# Mutating a minibinder against a MipA/OmpV family protein

The target is a MipA/OmpV family protein from Fusobacterium nucleatum subsp. polymorphum.

Target sequence: MYLEGTEIGAKFIDTERFDTSVFFELQDGHYIKPSKMDSGYRTIKKRKFQQTFGLKADVRLDELSKNLTFSPYFSVGNRGTQTGASLSYLYMPAENIIISPLISTKYLSKKYTDYYFGVDRDELGGNITNEYNPDGAFEFGAGLYGEYYFTKHISALAYVNMSRYSSEVRKSPITEDRIITNVGAGLKYTF

Starting binder, 64 residues: MSAEELLRRIARDIGIRISLILRAKRIEDDSPGRIDVYEDEDGSVTLALIVDLLRSFRIRRERR

Predicted complex (target, then binder):
């Protein structure tokens, strides 16, 4: 059993080469409020997070590289479906330091992109002059995770992730980001 | 199992979980942070407190 932010899940297969989990996510997607939009873009309807149920696996690719992991997933929710995968590498330059680069991709169904990034006729106004009905889209990402252990019980972590949607999302009248960057940090305690 | 082996196994699980965080969501604004609780492969339980320092996803901005 695990809790990761708003995701809860459990492994039901756990071997040396791979593990597989079921998961339930409470806040997938985006929360987009008209009041937070720039002037001229406030005629849209609110977009809410979705709840999703899914399967994920972590496959250790020991035949290619001892510390390389392939992590596919699939999920369904009330605002559409998605599938994706990541490839991550584990590097330990010292016995108390972890550095893990990763790359990722995901595919978002038409229902997903239409809900979050589409524009209906009744949302026109201000600077939004045309309807938009996207097809499914991709998102590609790359990130770096690091961890430093002060003791075997206490560590600090940090990460940076950069990603970009494919053109079906980027052409939306209500989006303008070309590169999405996330940076975070945390503390871990292990009992 | 040696302490070094244990740390390697914990690190694999953490790296995989972080890739899932990167997969899971984009939040346009106000999200504070997150709490993770999970069992490592050796049966120990880990609690992580994580804060977002920067989120650059913008829905729409004023004309350039």
């Amino acid at each position: 059993m695990y809790l990761e932010g708003t995701e809860i899940g459990a492994k039901f297969i756990d071997t040396e080469r791979f593990d597989t989990s079921v998961f339930f996510e409470l806040q997938d997607g985006h929360y987009i409020k008209p009041s937070k939009m720039d002037s001229g873009y406030r005629t849209i309807k609110k977009r809410k997070f979705q709840q999703t149920f899914g399967l994920k696996a972590d496959v250790r690719l020991d035949e290619l590289s001892k510390n390389l992991t392939f992590s596919p997933y699939f999920s369904v929710g009330n605002r559409g479906t998605q599938t994706g995968a990541s490839l991550s590498y584990l590097y330990m330059p010292a016995e108390n330091i972890i550095i893990s680069p990763l790359i990722s991709t995901k595919y978002l169904s038409k229902k997903y992109t239409d809900y979050y990034f589409g524009v209906d006729r009744d949302e026109l106004g201000g600077n939004i002059t045309n309807e938009y009905n996207p097809d499914g889209a991709f998102e590609f990402g790359a990130g770096l995770y690091g961890e430093y252990y002060f003791t075997k019980h206490i560590s600090a972590l940090a990460y940076v992730n950069m990603s970009r949607y494919s053109s079906e999302v980027r052409k939306s009248p209500i989006t303008e980001d070309r590169i999405i960057t996330n940076v975070g940090a945390g503390l871990k305690y292990t009992f | 199992m040696s302490a070094e082996e244990l740390l390697r196994r914990i690190a694999r699980d953490i790296g995989i979980r972080i890739s899932l965080i990167l997969r899971a969501k984009r939040i346009e604004d106000d999200s504070p942070g997150r709490i993770d609780v999970y069992e490592d492969e050796d049966g120990s339980v880990t609690l992580a407190l994580i804060v977002d320092l920067l989120r650059s996803f913008r829905i729409r901005r004023e004309r350039r």

In the starting model, the binder's second strand pairs with target residues T181 to F191, and its first strand runs beside target L3 to G5. Its helix touches target L90, M92 and Y149, while its tail reaches target I32, M37 and Y41. All structures and outcomes here are computed predictions of the interface, not measurements.

Mutations always name binder residues, and each variant is compared with the running best.

## R9Y

What does a tyrosine do at this helix position?

Prediction: The variant ranks worse, and the starting design stays. R9 has no steady target contact, yet with Y9 the binder cannot be placed reliably. The contacts do not explain why.

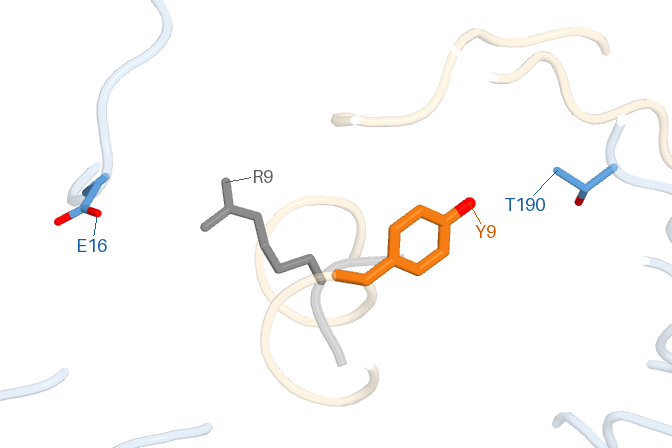
R9Y near target E16 and T190, with the old side chain gray, the new one orange and target residues blue. Only one of the repeated predictions is pictured each time, with dashes for its possible hydrogen bonds; some don't hold up in repeat predictions, and the text doesn't count them.

## R26S/Y38W/I50Y

How does a smaller helix residue fare alongside two bulkier strand residues?

Prediction: It underperforms in silico and is dropped. R26 only grazes the target, but Y38 rests on target Y2 and hydrogen-bonds to K188, and I50 meets target L157. The variant has no dependable pose. Larger rings may crowd the paired strands, though no mutation is isolated.

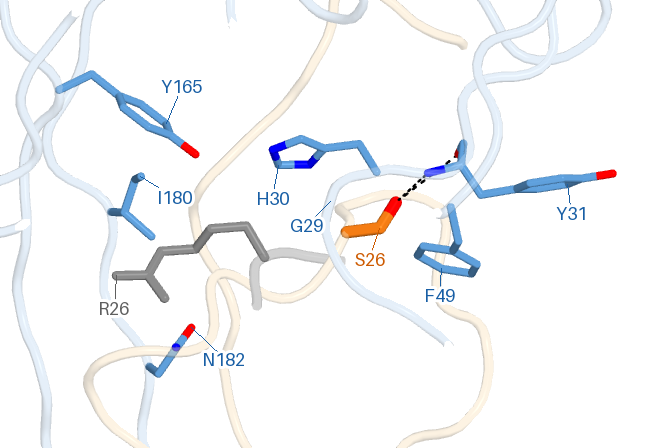
R26S with target G29, H30, Y31, F49, Y165, I180 and N182.

## R34Y

What happens when a ring replaces arginine in the first strand?

Prediction: Predicted affinity falls, so the starting design remains. R34 lies against target E4 and G5, whereas Y34 leaves the pose uncertain. Losing a positive charge near E4 might matter in this setting.

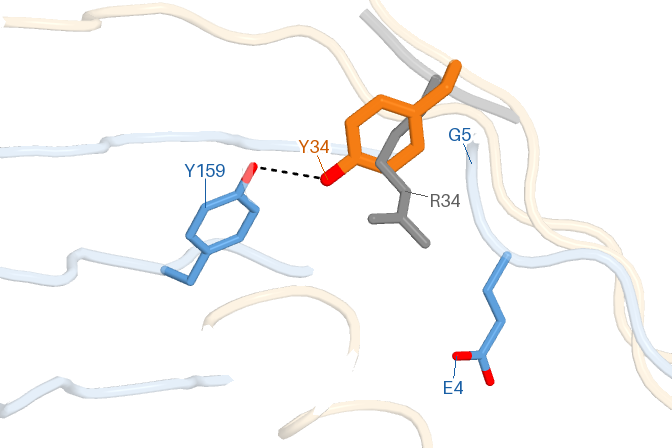
R34Y with target E4, G5 and Y159.

## I18V/V37T/R64A

What follows from changing helix, first strand and tail together?

Prediction: The variant ranks worse and is set aside. I18 and R64 lack steady target contacts, while V37 pairs its backbone with target L3. Threonine could in principle do the same, so the contacts do not explain why no reliable pose emerges.

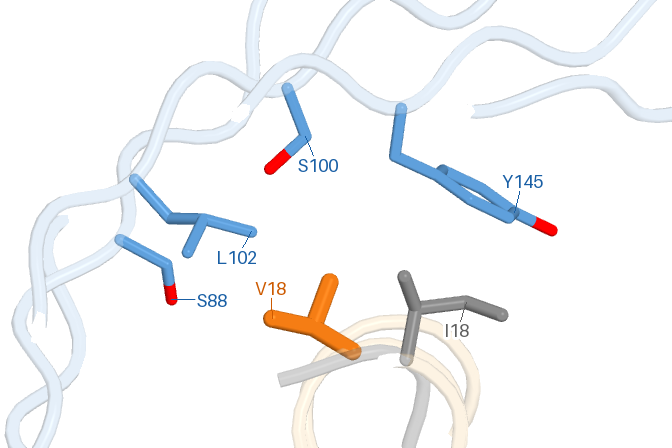
I18V with target S88, S100, L102 and Y145.

## R23I/D36N/E41D

What is the effect of removing two charges and shortening an acidic side chain?

Prediction: Predicted affinity rises, and this becomes the running best. R23 forms a salt bridge with target E7 but sits near the like-charged K56; I23 instead rests against target T6. N36 preserves aspartate's contact with target E4 and hydrogen bond to the G5 backbone, probably with less repulsion. D41 remains near target D14.

The pose shifts, bringing binder R8 and A11 onto target F191 and costing binder I35 its backbone bond to target G5. The gain belongs to the set as a whole.

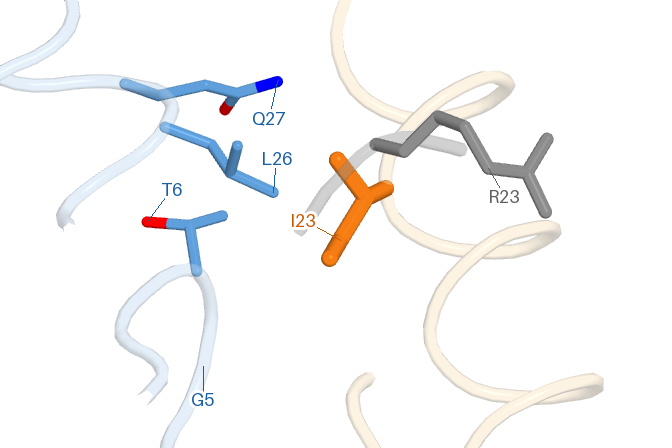
R23I with target G5, T6, L26 and Q27, the old binder laid onto the new pose.

## R58P

How does the tail respond to proline?

Prediction: The variant outperforms in silico and is carried forward. R58 merely brushes target H30, Y165 and I180. P58 nestles against them and makes a backbone hydrogen bond with target E176, while binder F57 and R60 gain hydrogen bonds nearby. The rigid ring probably suits this largely aromatic and aliphatic patch and steadies the loop.

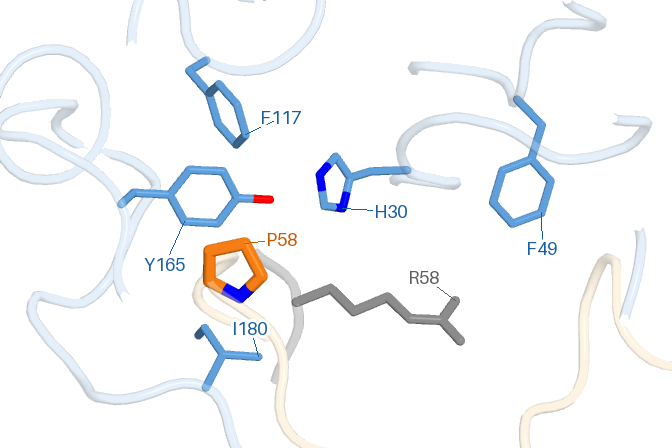
R58P with target H30, F49, F117, Y165 and I180.

## V45T/L47Y/L54M

What do new side chains along the second strand change?

Prediction: Predicted affinity is lower, and the running best stands. The three positions keep their backbone bonds to target F191, Y189 and V183, respectively, and T45 adds contact with F191. However, the pose shifts: binder L7 and A11 leave target F191, and binder S19 leaves target L3. Poorer helix packing may be the cost.

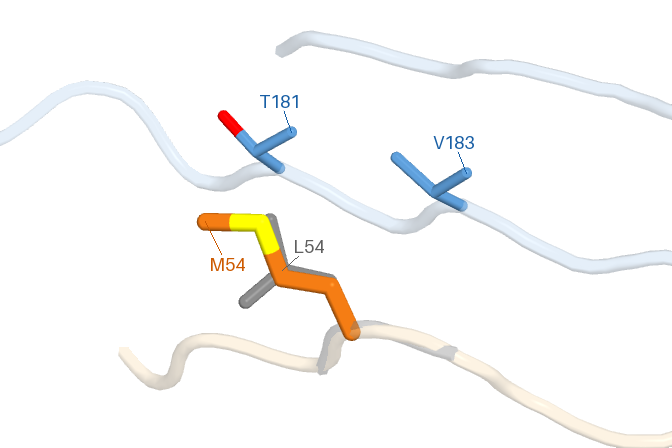
L54M with target T181 and V183.

## S19A

What does removing a hydroxyl from the helix do?

Prediction: The variant ranks better and becomes the running best. Both serine and alanine touch target L3, so no new contact explains the gain. Alanine plausibly suits a nonpolar neighbor better, and it also favors helices.

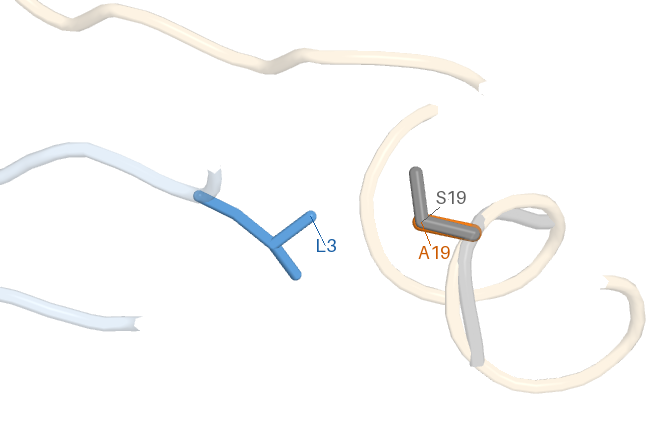
S19A with target L3.

## T46P/L49G/R55E

How does the second strand take proline, glycine and a charge reversal?

Prediction: Predicted affinity falls sharply, and the variant is discarded. T46 contacts target K188 and hydrogen-bonds to T190, L49 pairs with target L187, and R55 only skims target T181 and N182. After mutation, no trustworthy pose remains. Proline lacks a backbone NH and glycine is very flexible, so disrupted strand pairing is a likely cause.

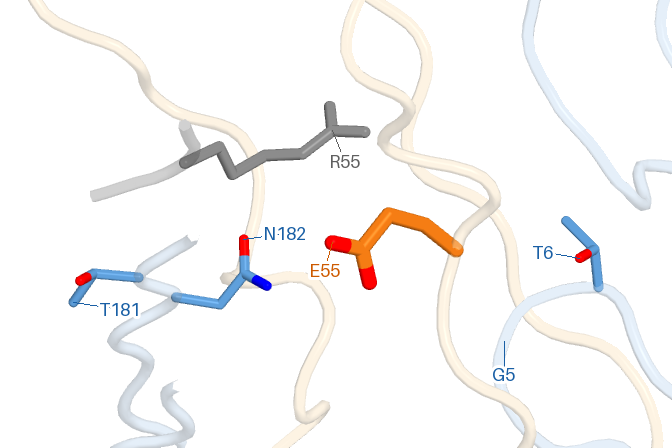
R55E with target G5, T6, T181 and N182, the variant laid onto the earlier design's pose.

## L6R/A11I/I27A

What comes of redistributing bulk along the helix?

Prediction: Predicted affinity is about the same, and the mutations are not kept. Position 6 has no steady target contact either way, and I11 touches target F191 as alanine does. A27 gives up most of isoleucine's contact with target Q27, Y31 and F49. New contacts from binder I16 to target M1 and binder E28 to target Y31 may compensate.

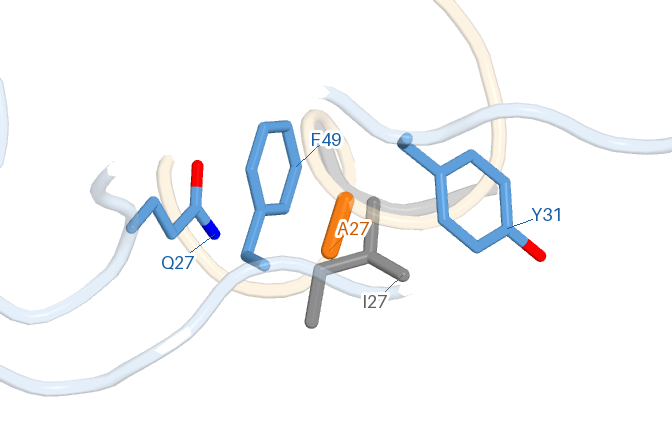
I27A with target Q27, Y31 and F49.

## I50V

How much does one carbon matter here?

Prediction: The ranking is essentially unchanged, so I50 stays. Valine keeps the contact with target L157 and adds Y159, while binder I23 and L53 lose packing elsewhere. Either branched side chain appears to fit.

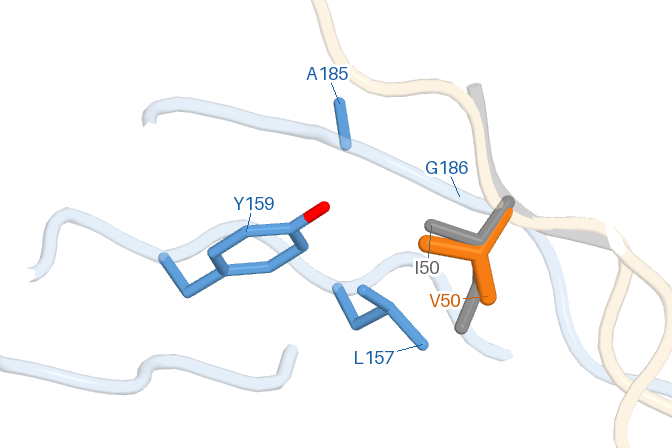
I50V with target L157, Y159, A185 and G186.

## L54I/I59L/E62R

What do two isomer swaps and a charge reversal do?

Prediction: The variant performs about equally in silico and is not adopted. I54 holds target V183 but loses T181. L59 keeps target I32 and F117, trading M37 for I174. R62 replaces a salt bridge to target R42 with a like-charge approach, yet retains its backbone bond to target K36. Added packing from binder P58 and R61 may offset the losses.

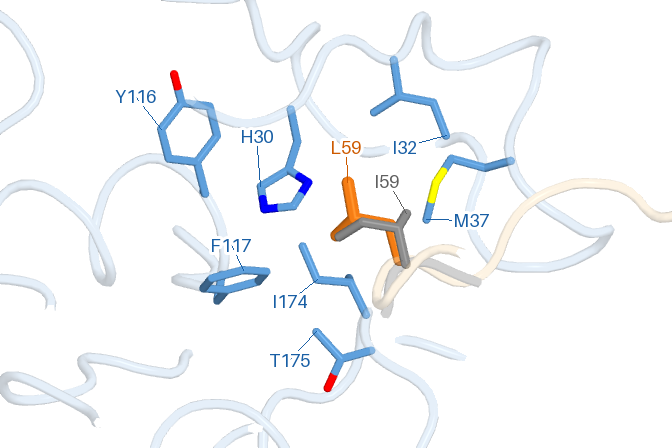
I59L with target H30, I32, M37, Y116, F117, I174 and T175.

## L47V

What happens when this strand leucine is shortened?

Prediction: Predicted affinity is lower, and L47 is retained. Valine still pairs with target Y189 but no longer reaches F191, suggesting that leucine's length is useful. Binder Y38 also loses target E4, and binder E39 loses its backbone bond to target M1.

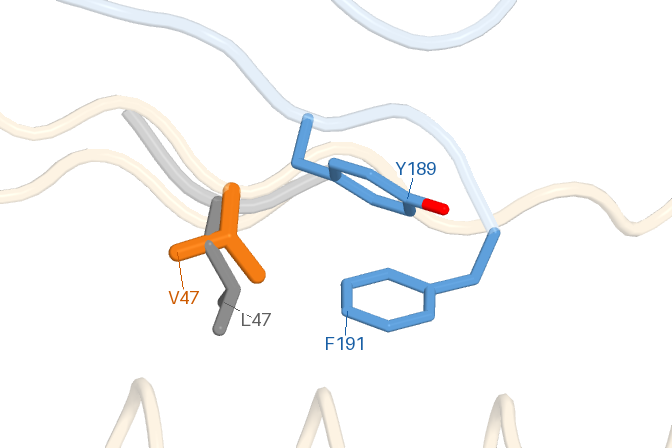
L47V with target Y189 and F191.

## N36S

How does a shorter polar residue compare in the first strand?

Prediction: It ranks worse, so N36 stays. Serine still touches target E4 but misses the hydrogen bond to the G5 backbone that both asparagine and aspartate make, probably because it is too short. Binder I35 regains its backbone bond to target G5, while binder E39 loses its own to target M1.

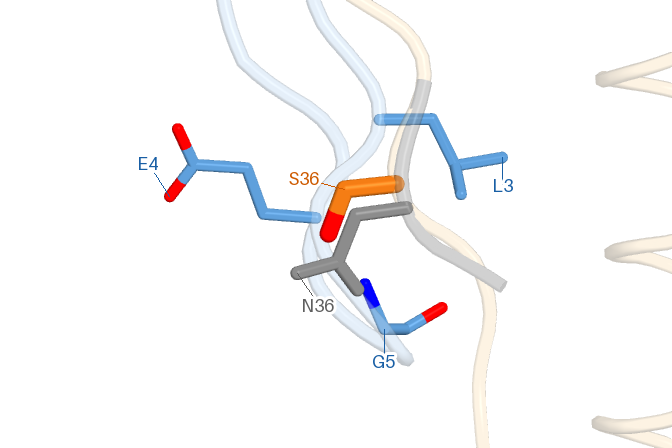
N36S with target L3, E4 and G5.

## E28D

What does a shorter acid do near the end of the helix?

Prediction: Predicted affinity holds about level, and E28 remains. Glutamate has no steady target contact here, whereas aspartate touches target Y31. Binder E62 meanwhile loses a hydrogen bond to target D38, which may cancel any benefit.

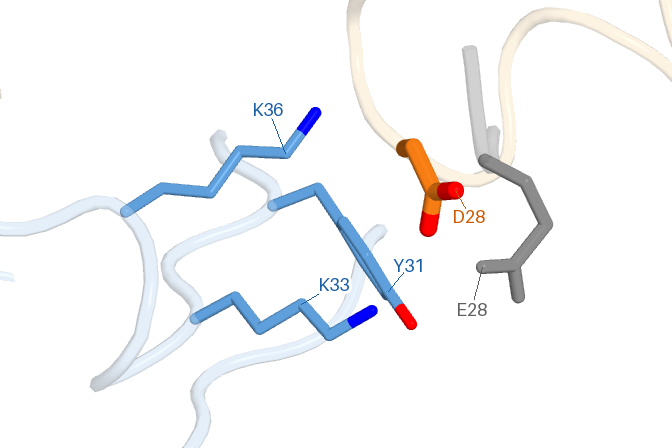
E28D with target Y31, K33 and K36.

## A11I/R34Y/E39D

How do two previously tried mutations behave together with E39D?

Prediction: Predicted affinity is higher, giving a new running best. I11 keeps the contact with target F191, and D39 preserves packing and backbone pairing with target M1. Position 34 exchanges arginine's hydrogen bond to target Y159 for tyrosine's contact with G5. Binder R26 now lies against target T6 and Q27, hydrogen-bonding to the latter.

R34Y alone ranks worse in the starting design, where arginine has different contacts, so its effect may depend on the pose or the accompanying mutations. No single change can take the credit.

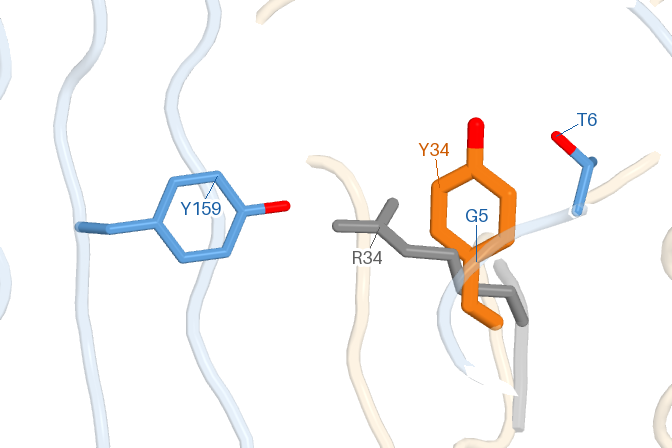
R34Y with target G5, T6 and Y159.

## The final design

The overall best carries A11I/S19A/R23I/R34Y/D36N/E39D/E41D/R58P. It ranks far better than the start, with a confidently predicted interface.

Final sequence: MSAEELLRRIIRDIGIRIALILIAKRIEDDSPGYINVYDDDDGSVTLALIVDLLRSFPIRRERR

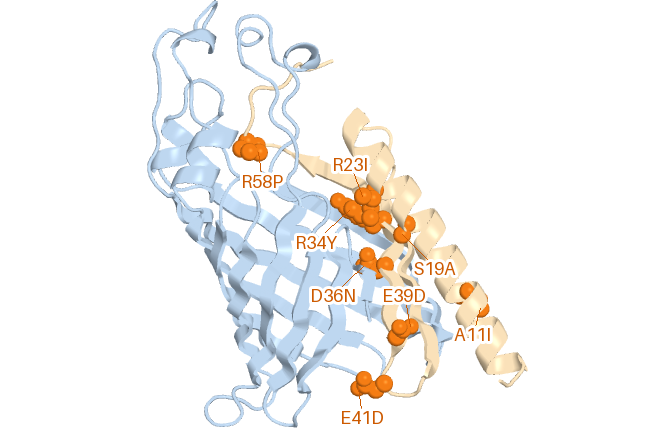
The final complex, with the target pale blue, the binder pale orange and side chains that differ from the start as orange spheres.

## What this target wants from a binder

The predictions favor backbone pairing on two fronts: binder residues 45 to 56 along target F191 to T181, and binder V37 and D39 beside target L3 and M1. Along these strands, they favor leucine at binder position 47 to reach target F191, isoleucine or valine at 50 against target L157, and asparagine at 36 to reach the target G5 backbone.

On the binder helix, alanine at 19 suits target L3, while I11 and I23, each adopted within a group, supply nonpolar contact with target F191 and T6. In the tail, the models favor proline at 58 against target H30, Y165 and I180, beside a hydrophobic residue at 59 and the hydrogen bonds of R60.

The predictions argue against shortening binder positions 36 or 47 and, on evidence from combined mutations, against proline, glycine or added aromatic bulk in the second strand. Even a position without steady contacts, such as binder R9, is not automatically free to change.